Our starting design is a 68-residue helical minibinder, modelled with its second helix and the following loop lying against an AraC-type arabinose-binding/dimerisation domain-containing protein.

The target sequence: MTTSRDDGNMIDEFARFDLKQEMTDAQSKKPWTAGHYAKTLFKKEDFRTVLIAMEPKARMNEHHADGTISLQVLKGQIQVSVRGKSQNLSESSLLTLSASIPHEVEALTDAAFLLTISWPSNSELLQMKHRGYGT

The starting binder: SEERRVYEEMFREFFAAYLRLEAAGLSEDEIISELRVVAKALINETDFIGEGSYDDYYDRAVALRAAQ

Predicted complex (target, then binder):
């Protein structure tokens, strides 16, 4: 086992999270600003896992990173809109999006999903083609 | 809001990086490539999951630079 930094989030070679408990904890922290709650569960330079909980009708405006994302619905239903086209996702649904694809999320019910983001390495970022400006 | 404040702080650092790269003599293509790395580093310093793309930050930076 190796740790290059001890910041309280690095215990061992792996980390375990109980997502049902995390969702319960999120409920205990209401009221939420703007009708949604976000907690980063795990964070590395190129990788992030975030628990998102949302009240009905709450919206997360168009977001992205220059990384690939996944949205895994844990509870309820959400609508994900990509380039004006919407997908309704229910519990156990998984949606993935390639890097830099704009998207919006609206909760159709009380909802929660796991957001995972994977970024390219710095070397890869330096070599990416420019979108919409020099093409 | 706190999200807006974090966004504006990140953008200020992003724009400062743009200006430093320009002053260092990098071409616009080189500046764009370097700024992708800068944006990732800025995101990693916060829990921000952010509005807009790198391309939106870059568009805003170009507009701001042109206004100076």
């Amino acid at each position: 086992m190796t740790t290059s930094r001890d910041d309280g989030n690095m215990i061992d070679e792996f980390a375990r999270f109980d997502l049902k408990q995390e969702m319960t904890d999120a409920q205990s922290k209401k009221p939420w600003t703007a009708g949604h709650y976000a907690k980063t569960l795990f964070k590395k330079e190129d990788f992030r896992t975030v628990l998102i909980a949302m009240e009905p009708k709450a919206r997360m405006n168009e977001h992205h990173a220059d990384g690939t994302i996944s949205l895994q619905v844990l509870k309820g239903q959400i609508q994900v809109s990509v380039r004006g086209k919407s997908q309704n996702l229910s519990e156990s649904s998984l949606l993935t999006l390639s890097a830099s694809i704009p998207h919006e999320v609206e909760a159709l019910t009380d909802a929660a999903f796991l957001l995972t983001i994977s970024w390219p390495s710095n070397s890869e970022l330096l070599q990416m083609k420019h979108r919409g400006y020099g093409t | 809001s706190e999200e807006r404040r974090v966004y504006e702080e990140m953008f200020r650092e992003f724009f400062a990086a743009y200006l430093r790269l320009e002053a260092a003599g990098l071409s616009e293509d080189e500046i764009i490539s370097e700024l992708r790395v800068v944006a990732k580093a800025l995101i990693n310093e916060t829990d921000f999951i952010g509005e807009g793309s790198y391309d939106d930050y870059y568009d805003r930076a170009v507009a701001l630079r042109a206004a100076q």

Every structure and outcome here is computed, and none is measured in an experiment.

Along the binder's second helix, Ser33, Glu34, Arg36 and Val37 cover a greasy patch made by the target's Leu125, Leu126 and Met128. The binder's Lys40 lies against target Trp119 and Leu125, hydrogen bonding to target Asn122 and the backbone of target Pro120. Further along, the binder's backbone bonds to the target's Lys43, Arg48, His63 and His64, while binder Ile49 rests on target Val50 and Leu115.

All mutations are in the binder, and each variant is made from and compared with the best design so far, the incumbent.

## Positions 36 and 49

We begin with glycine in place of Arg36 and asparagine in place of Ile49. The predicted verdict: a large loss. Arg36 normally lies on target Leu125 and Met128, and Ile49 on target Val50 and Leu115, but this variant cannot be placed reliably. Removing one side chain and making the other polar probably costs nonpolar packing, though we cannot divide the blame.

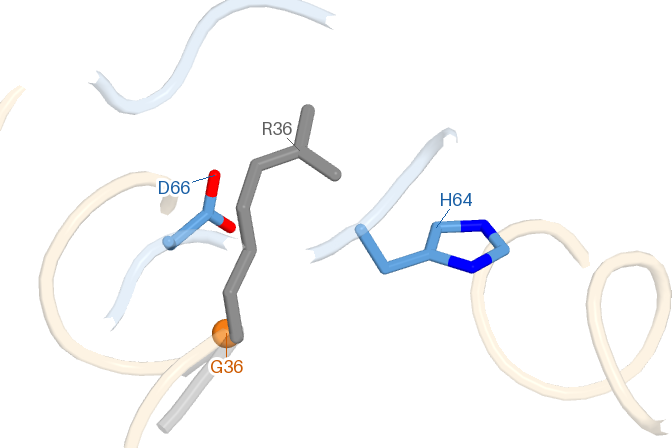
Glycine in place of Arg36 near target His64 and Asp66, with the old binder laid onto the new pose, the old side chain gray, the new residue orange and the target's residues blue. Only one of the repeated predictions is pictured each time, with dashes for its possible hydrogen bonds; the text goes by what most predictions agree on, which may be fewer bonds.

## Position 53

Bearing lysine in place of Ser53, the binder is predicted to bind far less strongly. The serine sits against target His64 and bonds to it through the backbone; with lysine, no dependable pose emerges. A long, charged side chain may not fit this stretch of loop.

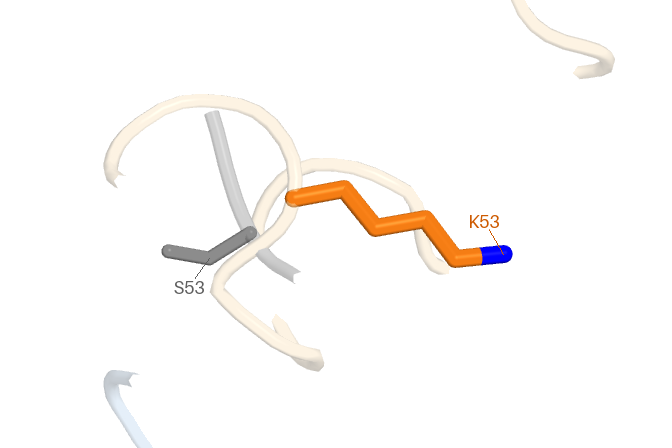
Lysine in place of Ser53, with the old binder laid onto the new pose and no target residue close enough to draw.

## Positions 32 and 59

So, threonine in place of Ile32 and histidine in place of Asp59, versus the incumbent: the variant is expected to bind more weakly. Ile32 only grazes target His130, Asp59 has no steady partner on the target, and the new pose is uncertain. The contacts do not explain this loss.

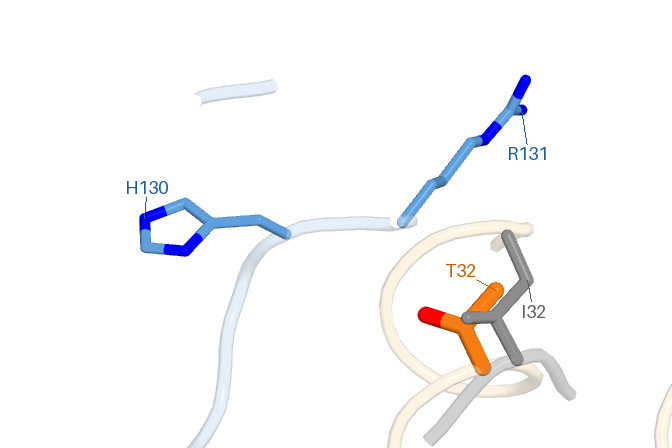
Threonine in place of Ile32, beside target His130 and Arg131.

## Positions 40 and 51

For histidine in place of Lys40 and leucine in place of Glu51, predicted binding deteriorates sharply. The lysine combines packing on target Trp119 and Leu125 with hydrogen bonding, whereas Glu51 merely brushes target Glu62 and His63. We have no trustworthy new pose, but a shorter, stiffer histidine could well fail to match the lysine's reach.

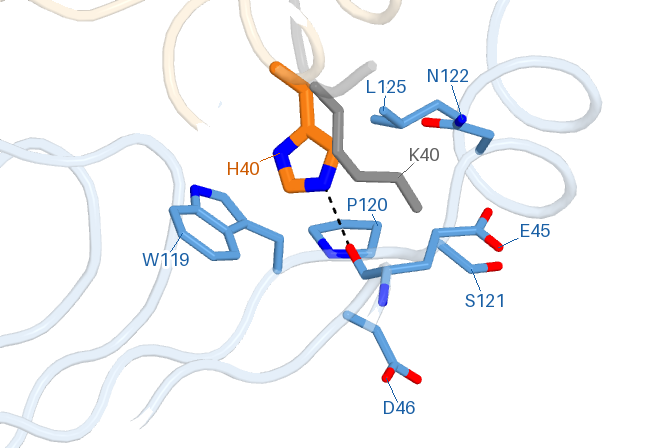
Histidine in place of Lys40, among target Asp46, Trp119, Pro120, Asn122 and Leu125.

## Positions 33 and 40

Now take glycine in place of Ser33 and arginine in place of Lys40. The computed verdict: a large loss. In the incumbent, Ser33 touches target Leu126 and bonds to its backbone; the variant finds no clear position. Arginine keeps the lysine's charge, but its broad tip may not suit the site by target Pro120 and Asn122. Either mutation could be responsible.

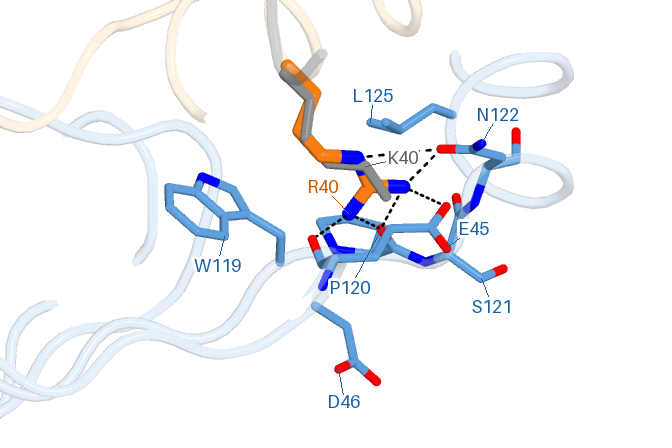
Arginine in place of Lys40, among target Asp46, Trp119, Pro120, Asn122 and Leu125.

## Positions 36 and 53

Bearing leucine in place of Arg36 and alanine in place of Ser53, the binder is expected to hold the target far less strongly. The original residues meet target Leu125, Met128 and His64, and where their replacements sit is unresolved. Both mutations remove polar groups, and leucine also lacks arginine's length, so several explanations remain open.

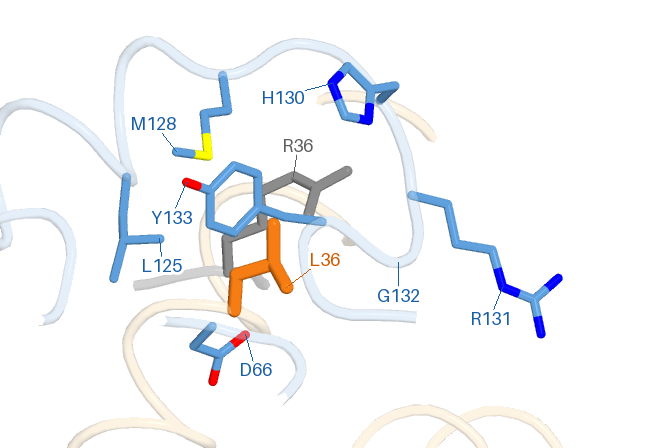
Leucine in place of Arg36, near target Asp66, Leu125, Met128 and Tyr133.

## Positions 34 and 55

So, alanine in place of Glu34 and glycine in place of Asp55, against the incumbent: modelled binding is much weaker. Glu34 leans on target Leu126, while Asp55 skims target Arg131 and Tyr133. Without a reliable new pose, we can only infer that alanine gives up packing, or that glycine loosens the binder's third helix.

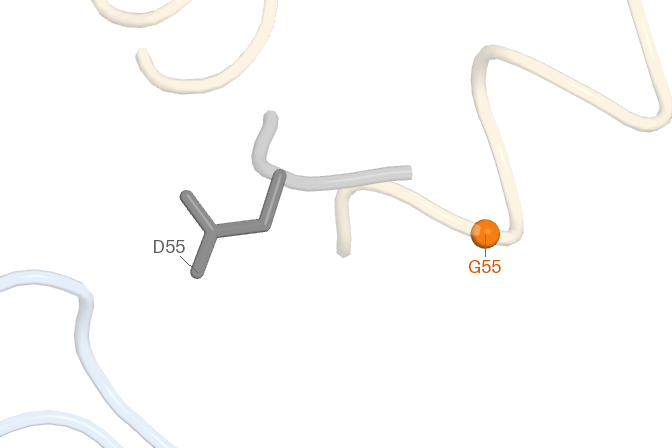
Glycine in place of Asp55, with the old binder overlaid on the new pose and no target residue near enough to show.

## Positions 48 and 58

For tryptophan in place of Phe48 and phenylalanine in place of Tyr58, binding is predicted to deteriorate. Phe48 bonds to target Arg48 through its backbone, and Tyr58 hardly reaches target Tyr133. The variant's placement is doubtful. A larger ring might distort the loop, but the contacts give no clear answer.

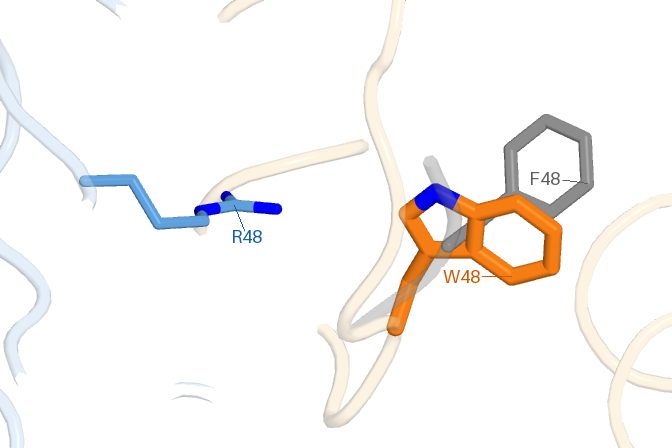
Tryptophan in place of Phe48, beside target Arg48.

## Positions 44 and 48

Next come glutamate in place of Asn44 and tyrosine in place of Phe48. The predicted verdict: a loss. Asn44 hydrogen bonds with target Lys43 and the backbone of target Glu45, and Phe48 with target Arg48; the variant has no settled pose. Perhaps a new negative charge is unwelcome beside target Glu45, although the tyrosine may contribute too.

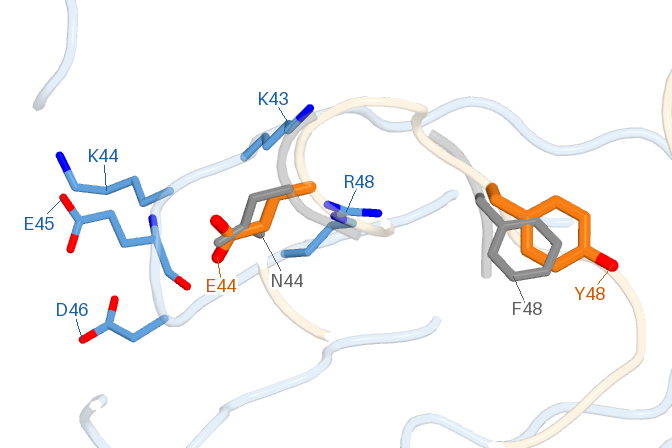
Glutamate in place of Asn44 and tyrosine in place of Phe48, near target Lys43, Glu45, Asp46 and Arg48.

## Positions 29 and 36

Bearing methionine in place of Asp29 and valine in place of Arg36, the binder is computed to bind far less strongly. Asp29 only brushes target His130, so suspicion falls on losing the arginine's contact with target Leu125 and Met128. The new pose is unreliable, but valine is short and a poor helix former, and every variant lacking Arg36 so far fares badly.

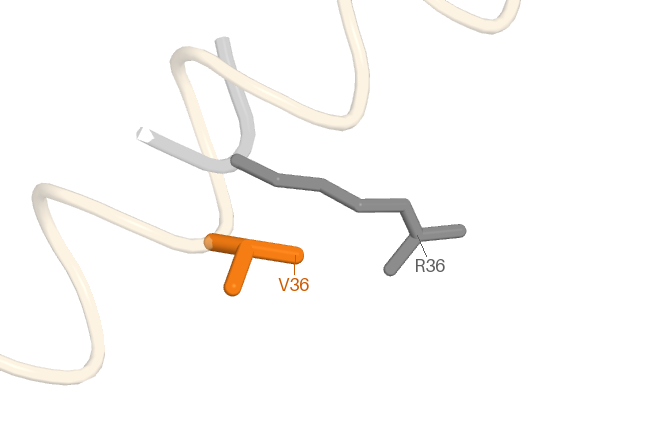
Valine in place of Arg36, with the old binder superposed on the new pose and no target residue within drawing range.

## Position 34

So, phenylalanine in place of Glu34, versus the incumbent: predicted binding is much weaker. Glutamate rests on target Leu126, and a ring might seem a natural partner for that leucine, yet no convincing complex forms. This mutation stands alone, which suggests the position prefers a flexible, polar side chain to aromatic bulk.

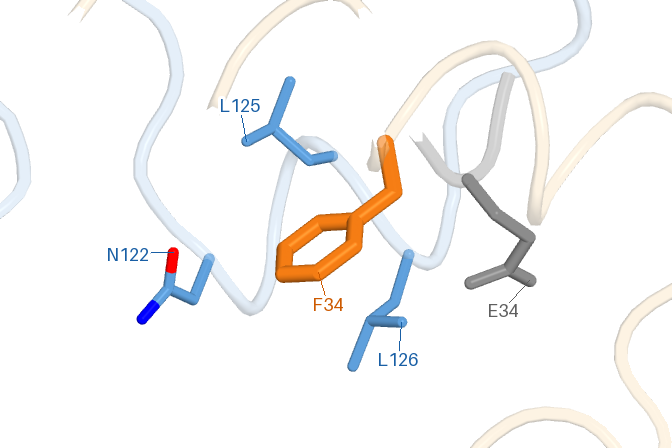
Phenylalanine in place of Glu34, near target Asn122, Leu125 and Leu126.

## Positions 50 and 56

For glutamine in place of Gly50 and glutamate in place of Asp56, binding is expected to deteriorate. The backbone of Gly50 bonds to target His63, while Asp56 makes no lasting target contact. The new contacts are uncertain, but the loop may need a backbone shape that glycine adopts most easily.

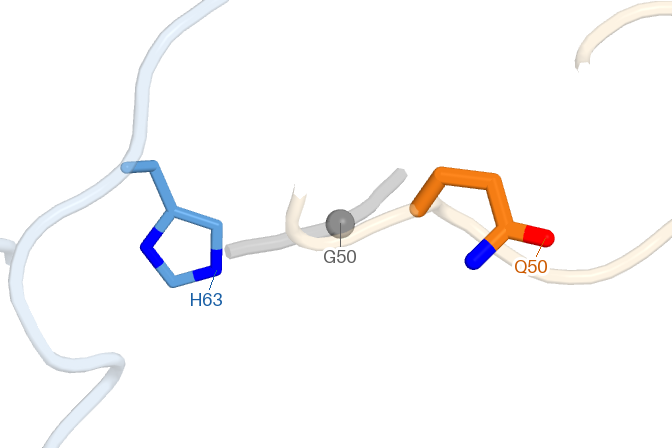
Glutamine in place of Gly50, beside target His63.

## Positions 26 and 40

Here we have methionine in place of Leu26 and arginine in place of Lys40. The computed verdict: a large loss. Leu26 has no steady hold on the target, whereas Lys40 is closely engaged around target Trp119 and Asn122. Arginine again accompanies an unresolved pose, now with a different partner mutation, suggesting that positive charge alone is not enough.

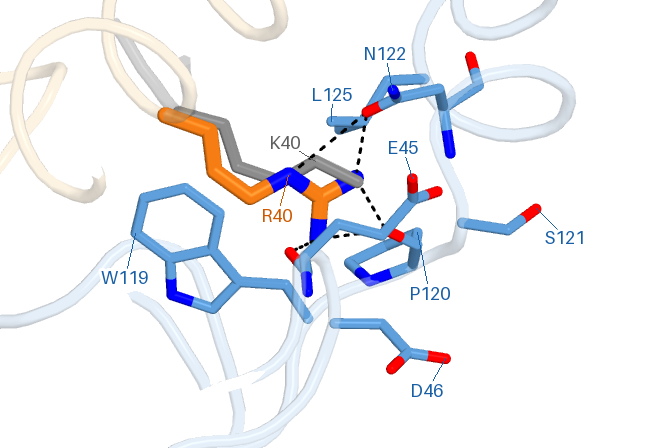
Arginine in place of Lys40, with target Asp46, Trp119, Pro120, Asn122 and Leu125.

## Positions 36 and 51

Bearing leucine in place of Arg36 and lysine in place of Glu51, the binder is predicted to bind much less strongly. It cannot be placed with confidence. Glu51 only skirts target Glu62 and His63, so losing the arginine's reach across target Leu125 and Met128 is the likelier cause, though the charge reversal may also matter.

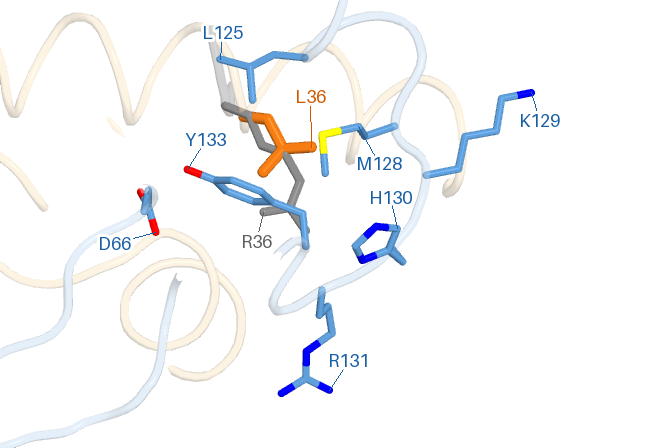
Leucine in place of Arg36, with target Asp66, Leu125, Met128 and His130.

## Positions 33 and 51

So, glycine in place of Ser33 and leucine in place of Glu51, versus the incumbent: the variant is predicted to bind more tightly. Gly33 gives up the hydrogen bond to target Leu126 and only grazes that patch, and Leu51 loses the glutamate's light touch on target Glu62 and His63. Binder Ser53 gains packing on target Ala65, but contacts fade between Ile43 and target Trp119, Asn44 and the side of target Glu45, and Phe48 and target Arg48.

These contacts do not readily explain the gain. Both mutations carry forward in the new incumbent, and their success together points to the replacement of Lys40 as the problem in their earlier pairings.

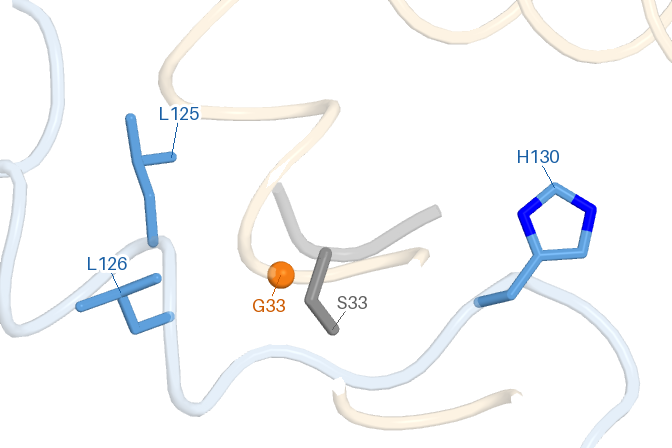
Glycine in place of Ser33, near target Leu125, Leu126 and His130.

## Position 49

For glutamine in place of Ile49, modelled binding deteriorates greatly. In the incumbent, the isoleucine rests on target Val50; with glutamine, no firm pose remains. A polar amide is probably a poor match for this hydrophobic strand surface, which also fits the earlier variant carrying asparagine here.

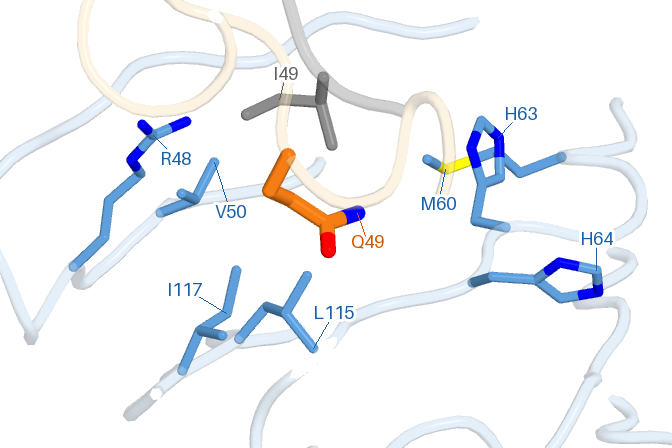
Glutamine in place of Ile49, among target Val50, His64, Leu115 and Ile117.

## Position 39

Now consider leucine in place of Ala39. The predicted verdict: a gain. Alanine has no steady target contact, while leucine just reaches target Ala65. Binder Ile43 regains its packing on target Trp119, and Asn44 on target Glu45, although Ser53 loses its own on target Ala65. The larger side chain may fill spare room and help seat the helix. Leu39 joins the incumbent.

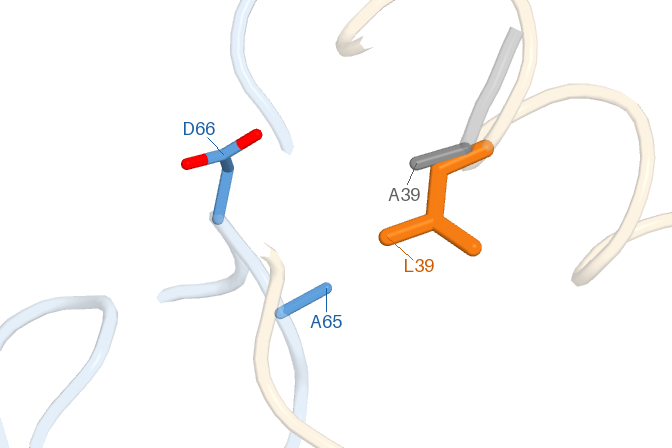
Leucine in place of Ala39, beside target Ala65 and Asp66.

## Positions 37 and 50

Bearing leucine in place of Val37 and valine in place of Gly50, the binder is expected to bind far less strongly. Leu37 keeps the old contacts with target Asn122, Leu125 and Leu126. Gly50 lightly follows the target from Asn61 to His64, whereas its replacement brushes only target His63. A branched residue may strain the loop, consistent with the earlier glutamine there, but crowding by Leu37 cannot be excluded.

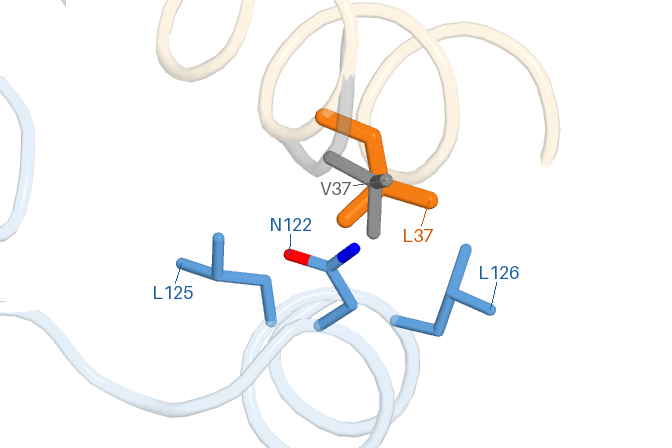
Leucine in place of Val37, against target Asn122, Leu125 and Leu126.

## Positions 43 and 54

So, methionine in place of Ile43 and phenylalanine in place of Tyr54, against the incumbent: computed binding is tighter. Met43 keeps the backbone bond to target Arg48 but loses the packing on target Trp119. Phe54 still grazes target Ala65 and Asp66, though no longer target His130.

Elsewhere, binder Ile32 settles on target Lys129, Arg36 bonds to the backbone of target Met128, and Leu51 pairs backbone to backbone with target His63. The gain may come from this reseating, and we cannot credit either mutation alone. Both are kept.

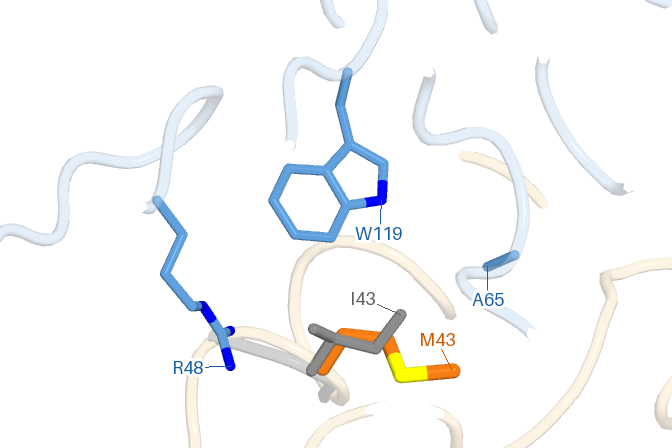
Methionine in place of Ile43, near target Arg48, Ala65 and Trp119.

## What this target wants

The best design overall carries Gly33, Leu39, Met43, Leu51 and Phe54. It is predicted to bind far better than the start, with a confidently modelled interface.

Its sequence: SEERRVYEEMFREFFAAYLRLEAAGLSEDEIIGELRVVLKALMNETDFIGLGSFDDYYDRAVALRAAQ

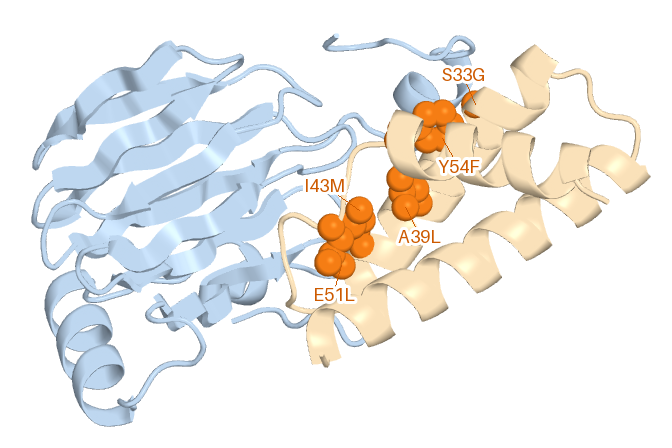
The whole final complex, with the target pale blue, the binder pale orange and the side chains that differ from the start as orange spheres.

On the binder's second helix, the predictions favor long side chains that pack with their stems and bond with their tips. In this complex, Arg36 lies on target Leu125, Met128 and Tyr133 and forms a salt bridge with target Asp66. Lys40 lies on target Trp119 and Leu125 and pairs with target Asp46. Every variant replacing either fares much worse, although each also carries another mutation. Around them, the favored design keeps Glu34 and a compact Val37 against the target's leucine patch, with leucine preferred over alanine at position 39.

From binder positions 43 to 52, the predictions favor a backbone able to hydrogen bond with the target's Lys43, Arg48 and His63 through Ala65. That stretch keeps a neutral Asn44, an acidic Asp47 facing target Lys43, a hydrophobic Ile49 on target Val50, and a flexible Gly50. On the third helix, Asp55 and Asp59 add salt bridges to target Arg131.

The clearest things to avoid, from single mutations, are an aromatic ring like phenylalanine at binder position 34, a polar amide at 49 and lysine at 53. Paired mutations also caution against replacing Phe48 or Gly50. The predicted gains come from adjusting neighboring positions while Arg36, Lys40 and Ile49 stay in place.